# Mutating a minibinder against a TetR family regulator

The target is a TetR family transcriptional regulator from Verrucomicrobiota.

Target sequence: MKTRDRILKIALNRTQQTGFRGFSFRDLADEIGVKSAAIHYHFPTKAELGKELAKRYYESDIAYLQAANDRPPKERVDHFLELFSKTLDDGLFCLFASAASDRDVVPAEMNEYAKTFFGDASKWLEKAFRDADPNGMNGKAGLGDEFVALVYGAFLMAHNNADPELFQKLTTSYRASNLPV

Starting binder sequence: GLSFKNKKFGKFLKKELKKLQKELKKTDKKLKEKKAEGDEEKADEYEEEAISLFEQIMEIKEMLGLN

Computed backbone of the complex, before any changes:
């Protein structure tokens, strides 16, 4: 694995463990087994590192969602939730949720990618809901936004409580009562 | 305080800094060329050279107080 990619992989994991502000370039260098100069060569500032982390996280999550574009609507919604369940099972937090919490103290580009992802995920989910109920039985505007908000809230609570089953309970209950799938 | 020997040493360091910066630019160019060609072995060699040059540059900048 190339040194730049190792830096990004380890920095992403640390961001998902302790937030972006929870590690230094020295921490990265020590874990990788390189000199700090190697970190600074690839990423002159921590802001540049943060921007690239958020970009890669966004692209990875979008590609993950798009891989299910042609699946039945219920499977698309399940697929979206699995993204969060896997993160919880690993004991990690979401980079975008972390960046939102630290909005004024992380690079603005991290929050911009988070904002874009929230909107893209909302639209992607709304398409799944429309495909599941094309005649508009649940014709409320904003089901995608509402579900994204519910999922992040459930994720936050489950993460805080170290209780991935809480995430499953809350999302299953909400889907049964409020969504076509 | 600055001495005559400190000023001479500082001039030497500034000259060495410019030499290393020029060399790093050449090495970075070669690195980009080898990446575009898909020559991973040569790209890795140039990257290691670039990192070594960058470390030397940072050390000299620290000695000169240019951080």
């Amino acid at each position: 694995m190339k040194t730049r990619d190792r830096i990004l992989k380890i920095a992403l994991n640390r961001t998902q463990q302790t937030g972006f502000r929870g590690f230094s370039f020295r921490d990265l260098a020590d874990e990788i087994g390189v000199k700090s100069a190697a970190i600074h060569y690839h990423f002159p500032t921590k802001a540049e590192l943060g921007k690239e982390l958020a970009k890669r996280y966004y692209e990875s999550d979008i590609a993950y969602l798009q891989a299910a574009n042609d699946r039945p609507p219920k499977e698309r919604v399940d697929h979206f939730l699995e993204l969060f369940s896997k993160t919880l099972d690993d004991g990690l937090f979401c980079l975008f949720a972390s960046a939102a919490s630290d909005r004024d103290v992380v690079p603005a580009e991290m929050n911009e990618y988070a904002k874009t992802f929230f909107g893209d995920a909302s639209k992607w989910l709304e398409k799944a809901f429309r495909d599941a109920d094309p005649n508009g039985m649940n014709g409320k505007a904003g089901l995608g936004d509402e579900f994204v908000a519910l999922v992040y809230g459930a994720f936050l609570m489950a993460h805080n409580n170290a209780d991935p089953e809480l995430f499953q309970k809350l999302t299953t209950s909400y889907r049964a009562s409020n969504l076509p799938v | 305080g600055l001495s005559f020997k400190n000023k001479k040493f500082g001039k030497f360091l500034k000259k060495e800094l410019k030499k290393l910066q020029k060399e790093l630019k050449k090495t970075d160019k070669k690195l980009k060329e080898k990446k575009a060609e898909g020559d991973e072995e040569k790209a890795d060699e140039y990257e290691e050279e670039a990192i070594s040059l960058f470390e030397q540059i940072m050390e000299i900048k620290e000695m000169l107080g240019l951080n």

All structures and effects on binding here are computed predictions, not measurements.

## 1. Variant I51S, E62D

Q: Are the binder mutations I51S and E62D neutral for binding?

A: No, they are predicted to be detrimental, so the starting binder remains the working design. On the binder's second helix, I51 rests against target A38 and Y41, while E62 has no lasting contact. The variant cannot be placed reliably. Serine offers less nonpolar surface than isoleucine, which may matter in this arrangement.

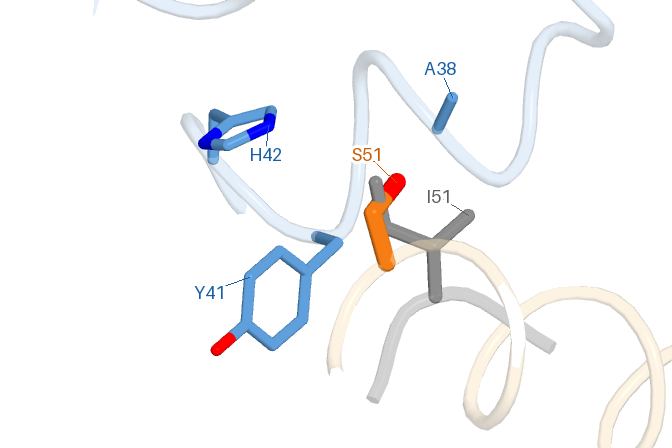
Binder I51S beside target A38, Y41 and H42, with the old side chain gray, the new one orange and target residues blue. Dashes in these pictures mark polar contacts in a single prediction; the text goes by what most predictions agree on, which may be fewer bonds.

## 2. Variant D28S, L31W, E40R, F54Y

Q: Do D28S, L31W, E40R and F54Y compromise binding?

A: Yes, predicted binding suffers, and the mutations are dropped. Target Y41 hydrogen-bonds to binder D28 and lightly brushes L31, both on the first helix. Binder F54 covers target A37, H40 and Y41, and binder E40 grazes target K2. No dependable pose emerges, perhaps because so much changes around Y41.

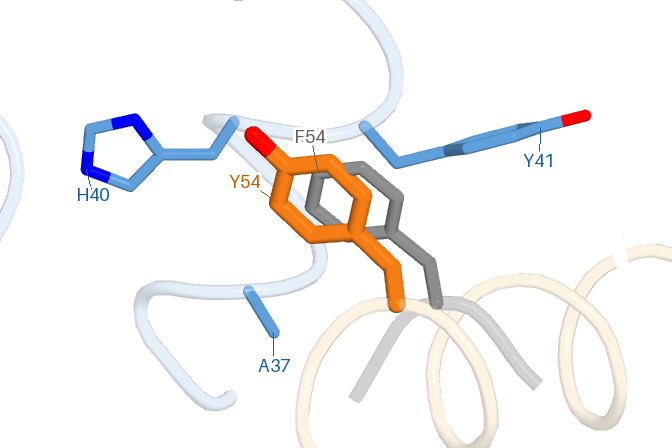
Binder F54Y with target A37, H40 and Y41.

## 3. Variant E33K, F54L, E55N

Q: Could E33K, F54L and E55N give the binder a tighter hold?

A: Yes, the predicted hold is tighter, and this becomes the working design. Binder L54 keeps phenylalanine's contacts with target A37, H40 and Y41. N55 gives up a salt bridge to target K35 but still touches A37, while K33 has no steady partner. Binder L31 and E47 now lie against Y41, and I51 reaches A37. The smaller leucine may let the helices settle closer, though no mutation is tested alone.

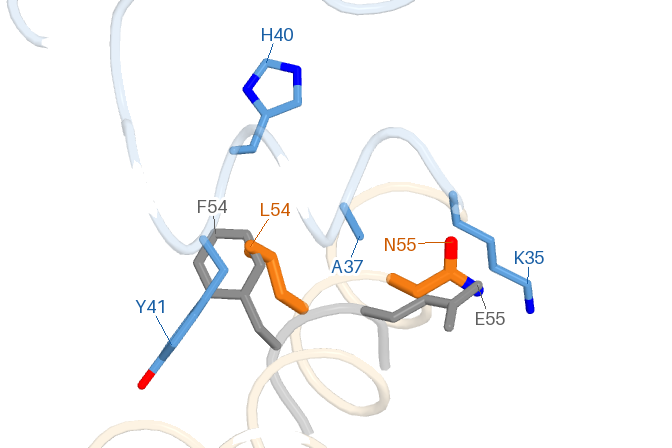
Binder F54L and E55N with target K35, A37, H40 and Y41.

## 4. Variant L24Q, L31F, L54M

Q: Does combining L24Q, L31F and L54M improve binding?

A: No, predicted binding is far worse, and the working design stands. All three binder leucines meet target Y41, L24 only faintly, and L54 also touches A37 and H40. The variant's placement is uncertain. Polar glutamine or flexible methionine could unsettle this nonpolar patch, but their effects cannot be separated from the new ring's.

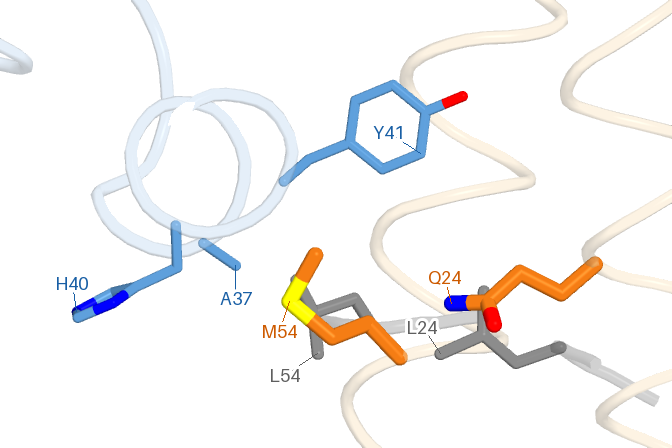
Binder L54M and L24Q with target A37, H40 and Y41.

## 5. Variant L31F, I51S

Q: Relative to the working design, does the L31F, I51S variant bind more tightly or more loosely?

A: More tightly, by prediction, and both mutations are kept. Binder F31 stays against target Y41, while S51 trades isoleucine's contacts with A37, A38 and Y41 for a hydrogen bond to H42. The pose shifts: binder E47 gains a salt bridge to target R4, and E48 hydrogen-bonds to target T3 and its backbone. Binder L54 and M58 leave target H40, and N55 leaves A37. Both mutations appeared earlier in losing variants, so their value seems to depend on their neighbours.

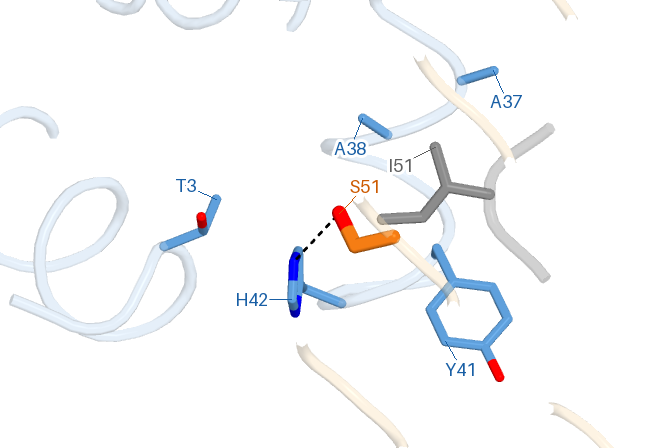
Binder I51S with target T3, A37, A38, Y41 and H42.

## 6. Variant D44E, E48Q

Q: Does the D44E, E48Q variant retain less affinity than the working design?

A: Yes, it is predicted to retain far less, and is discarded. Binder D44 forms a salt bridge with target K2, and E48 hydrogen-bonds to T3. One mutation lengthens an acid and the other neutralizes one, leaving no trustworthy pose. The target's positively charged N-terminal end may be sensitive to reach, charge or both.

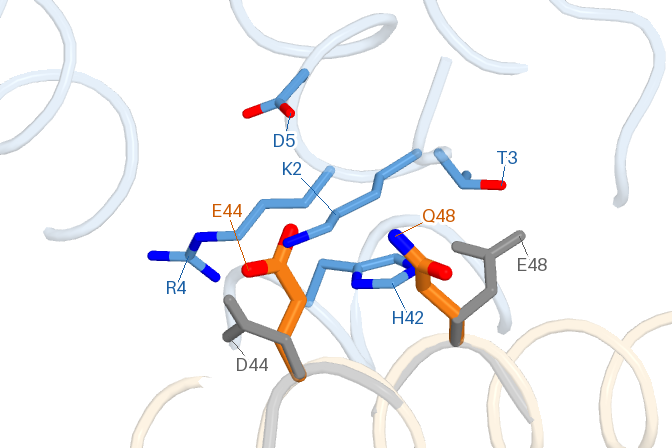
Binder E48Q and D44E, laid onto the earlier design's pose, with target K2, T3, R4 and H42.

## 7. Variant E47Q, E62D

Q: Are E47Q and E62D neutral changes as far as binding goes?

A: No, they are predicted to be highly detrimental, and are not kept. Binder Q47 still touches target Y41 and H42 but loses glutamate's salt bridge to R4 and hydrogen bond to H42. Binder E62 pairs with target K35 in the working design, and D62 preserves that salt bridge. The missing charge at 47 is therefore the likelier cause.

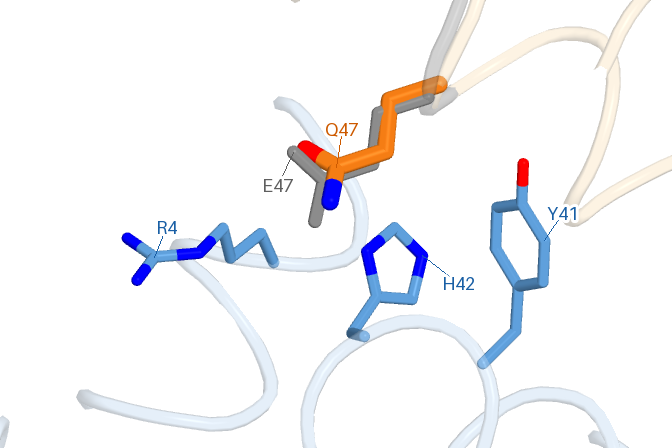
Binder E47Q with target R4, Y41 and H42.

## 8. Variant F31L, E47Y, N55S

Q: Do F31L, E47Y and N55S compromise binding?

A: Yes, severely in the prediction, so the working design is unchanged. Leucine removes the binder ring beside target Y41, and tyrosine cannot replace E47's salt bridge to target R4. Binder N55 touches target V34 and hydrogen-bonds to the K35 backbone, which a shorter serine might not reach. With no convincing pose, any of these could contribute.

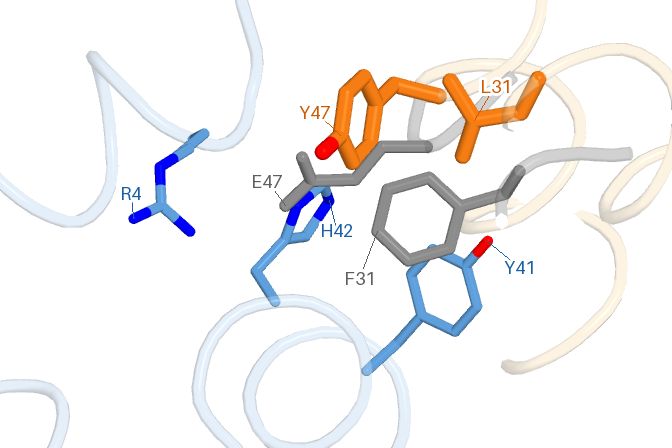
Binder E47Y and F31L with target R4, Y41 and H42.

## 9. Variant F31I, E47R, E59W

Q: Could F31I, E47R and E59W tighten the binder's hold?

A: No, the modelled hold is much looser, and the variant is set aside without a reliable placement. Arginine at binder 47 would face target R4 with a like charge, a plausible source of repulsion. Isoleucine also replaces the ring against target Y41, and bulky tryptophan replaces binder E59, which lies along target K35.

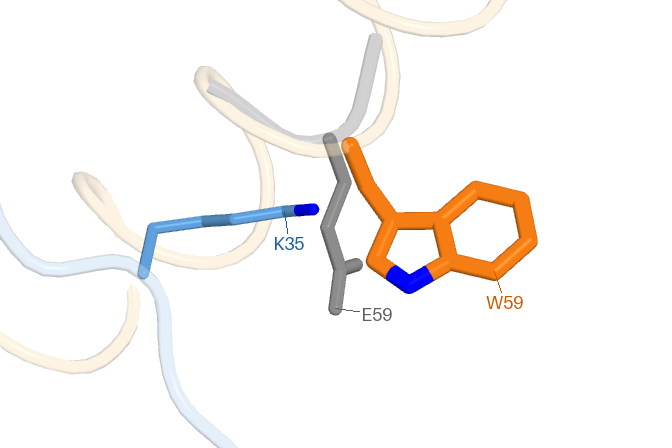
Binder E59W, laid onto the earlier design's pose, with target K35.

## 10. Variant F31M, E47L, E48H

Q: Does combining F31M, E47L and E48H improve binding?

A: No, computed binding is much worse, and none is carried forward. The binder loses the glutamates that engage target R4, H42 and T3, along with its ring against Y41. The pose is unresolved. Leucine cannot make side-chain hydrogen bonds and histidine lacks a negative charge, so they probably suit this polar patch poorly.

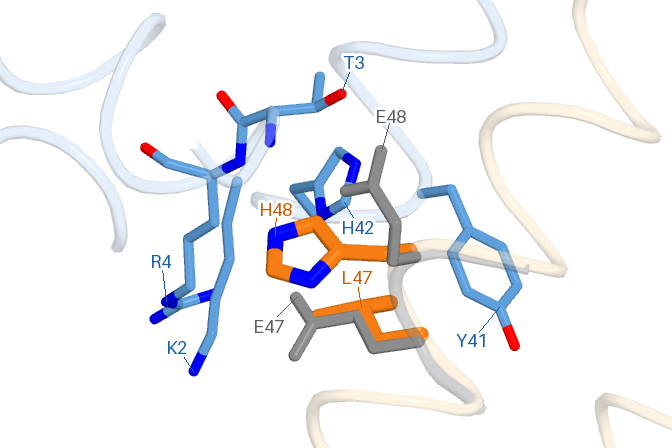
Binder E47L and E48H, laid onto the earlier design's pose, with target K2, T3, R4, Y41 and H42.

## 11. Variant E59M, E62D

Q: Is the E59M, E62D variant a tighter or a looser binder than the working design?

A: Tighter, as predicted, and it becomes the working design. Binder M59 lies along target K35 as glutamate did, and D62 keeps the salt bridge to that lysine. Methionine may suit the nonpolar stem of lysine while aspartate meets its charged tip, but the unchanged contacts do not explain the gain. Seeing E62D tolerated here strengthens the case against E47Q in variant 7.

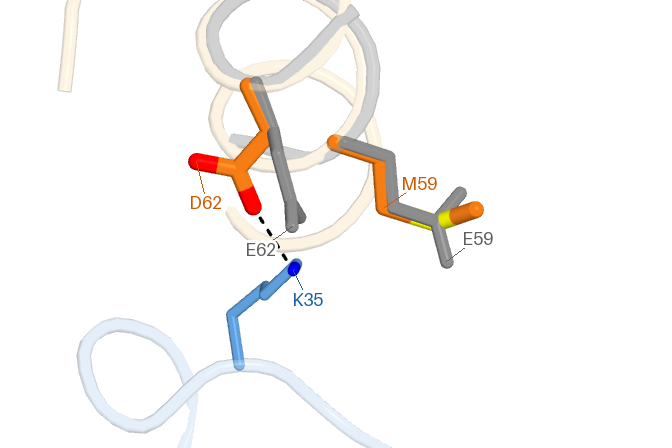
Binder E59M and E62D with target K35.

## 12. Variant D28M, D44R, E47L, L54N

Q: Does the D28M, D44R, E47L, L54N variant retain less affinity?

A: Yes, far less is predicted, and the working design stays. The binder gives up the acids that bond to target Y41, K2, and R4 with H42. Polar asparagine also replaces the leucine against target A37 and Y41. Each swap looks chemically mismatched, and without a credible pose none can be singled out.

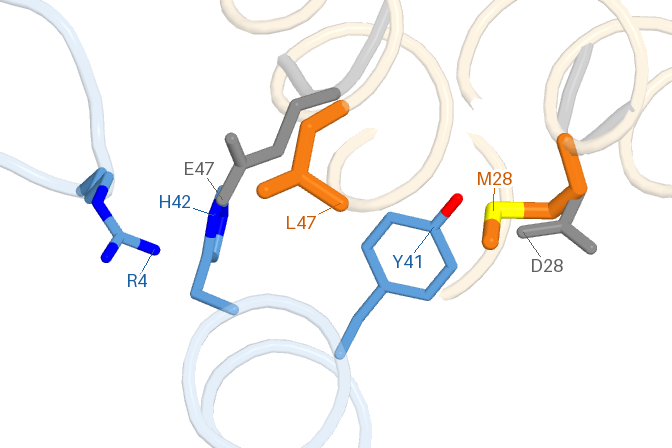
Binder E47L and D28M, laid onto the earlier design's pose, with target R4, Y41 and H42.

## 13. Variant D44K, S51F

Q: Are D44K and S51F neutral for binding?

A: No, they are predicted to be very damaging, and both are dropped. Binder D44's salt bridge partner, target K2, would now face another lysine. Phenylalanine at binder 51 removes the hydroxyl that bonds to target H42 and adds considerable bulk. No clear pose results, and repulsion or crowding could be responsible.

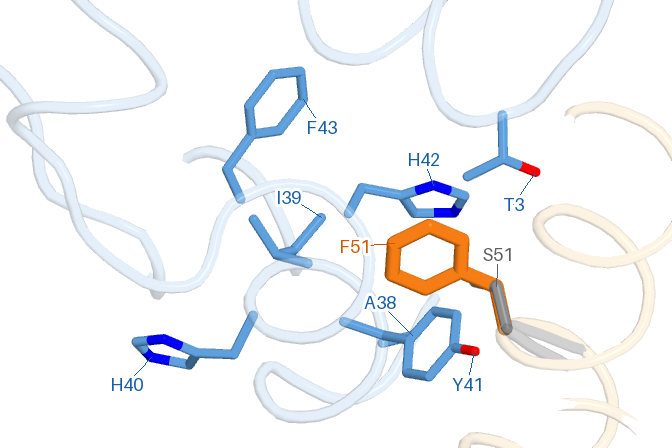
Binder S51F, laid onto the earlier design's pose, with target residues including T3, A38, Y41 and H42.

## 14. Variant A50V, S51Q

Q: Do A50V and S51Q compromise binding?

A: Yes, predicted binding falls sharply, and neither is kept. Binder A50 sits against target Y41, and S51 hydrogen-bonds to H42. Both replacements are larger, and the variant cannot be positioned with certainty. Glutamine can still form hydrogen bonds, so lack of room in the shifted pose is a reasonable guess.

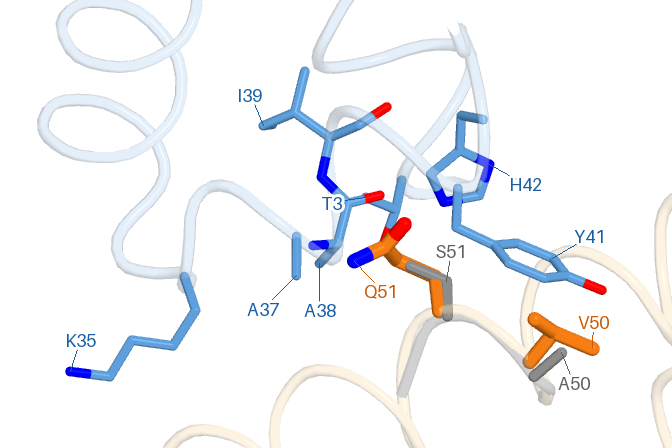
Binder S51Q and A50V, laid onto the earlier design's pose, with target residues including A37, A38, Y41 and H42.

## 15. Variant F31Y, E47S

Q: Could F31Y and E47S give the binder a firmer hold?

A: No, a far looser hold is predicted, so the working design remains. Binder Y31 only grazes target Y41. S47 loses the bonds to target R4 and H42, and merely skims Y41 and H42. Binder D28 also stops resting against Y41. Binder E48 gains contact with target K2 and a hydrogen bond to the R4 backbone, apparently too little to compensate.

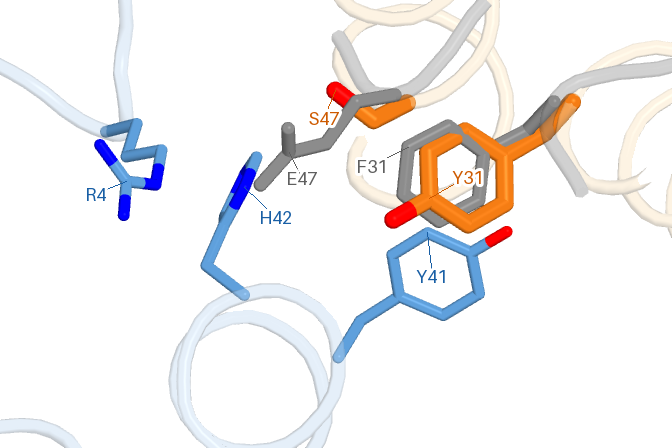
Binder E47S and F31Y with target R4, Y41 and H42.

## 16. Variant F31I, K32E, E48D, I60A

Q: Does combining F31I, K32E, E48D and I60A improve binding?

A: No, it makes predicted binding far worse, with no dependable pose, and is discarded. Aspartate keeps binder E48's charge but may be too short to bond to target T3, and isoleucine again removes the ring beside target Y41. Binder K32 and I60 have no steady target contact, though changing them could affect the binder's fold.

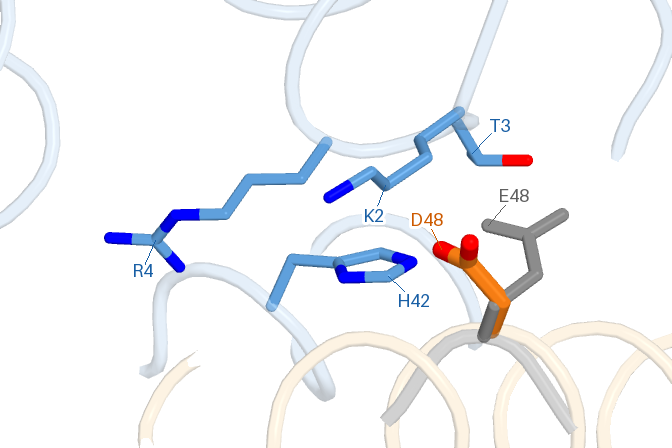
Binder E48D, laid onto the earlier design's pose, with target K2, T3, R4 and H42.

## 17. Variant K7P, F9D, K18P, M58E

Q: Relative to the working design, does the K7P, F9D, K18P, M58E variant bind more tightly or more loosely?

A: More tightly, in the prediction, and all four mutations are kept. Binder E58 touches target K35 and A37 as methionine did, possibly with added attraction to the lysine. The other three, on the first helix, have no lasting target contact before or after, and proline usually disrupts helices. Binder D44 loses its salt bridge to target K2 while still touching it. The contacts leave this gain largely unexplained.

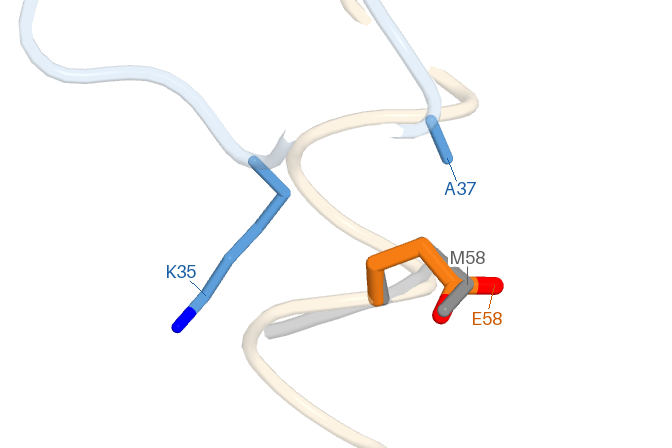
Binder M58E with target K35 and A37.

## The final design and what the target favors

Variant 17 is the best design overall, with a confidently modelled interface and far better predicted binding than the start. It carries K7P, F9D, K18P, L31F, E33K, I51S, F54L, E55N, M58E, E59M and E62D.

Final binder sequence: GLSFKNPKDGKFLKKELPKLQKELKKTDKKFKKKKAEGDEEKADEYEEEASSLLNQIEMIKDMLGLN

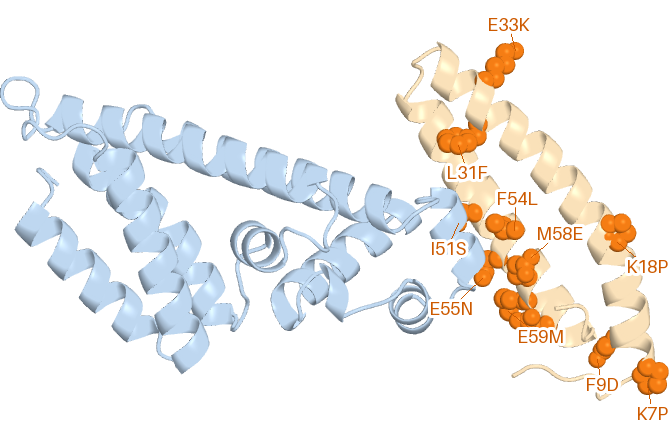
The whole final complex, with the target pale blue, the binder pale orange and side chains that differ from the start as orange spheres.

The predictions favor surrounding target Y41 with nonpolar side chains, binder F31, a small A50 and L54, plus a hydrogen bond from D28. Beside these, they favor glutamate at binder 47 for target R4 and H42, glutamate at 48 for T3, and a small serine at 51 for H42. Position 47 has the strongest support, since every variant replacing it fares far worse, although always alongside other mutations.

At the edges, the favored arrangement keeps binder D44 near target K2 and surrounds target K35 with N55 at its backbone, E58 and M59 alongside it, and D62 at its charge.

In this pose, the predictions argue against neutralizing or shortening the binder's glutamates at 47 and 48, enlarging 50 and 51, replacing F31, or facing target K2 and R4 with positive charges.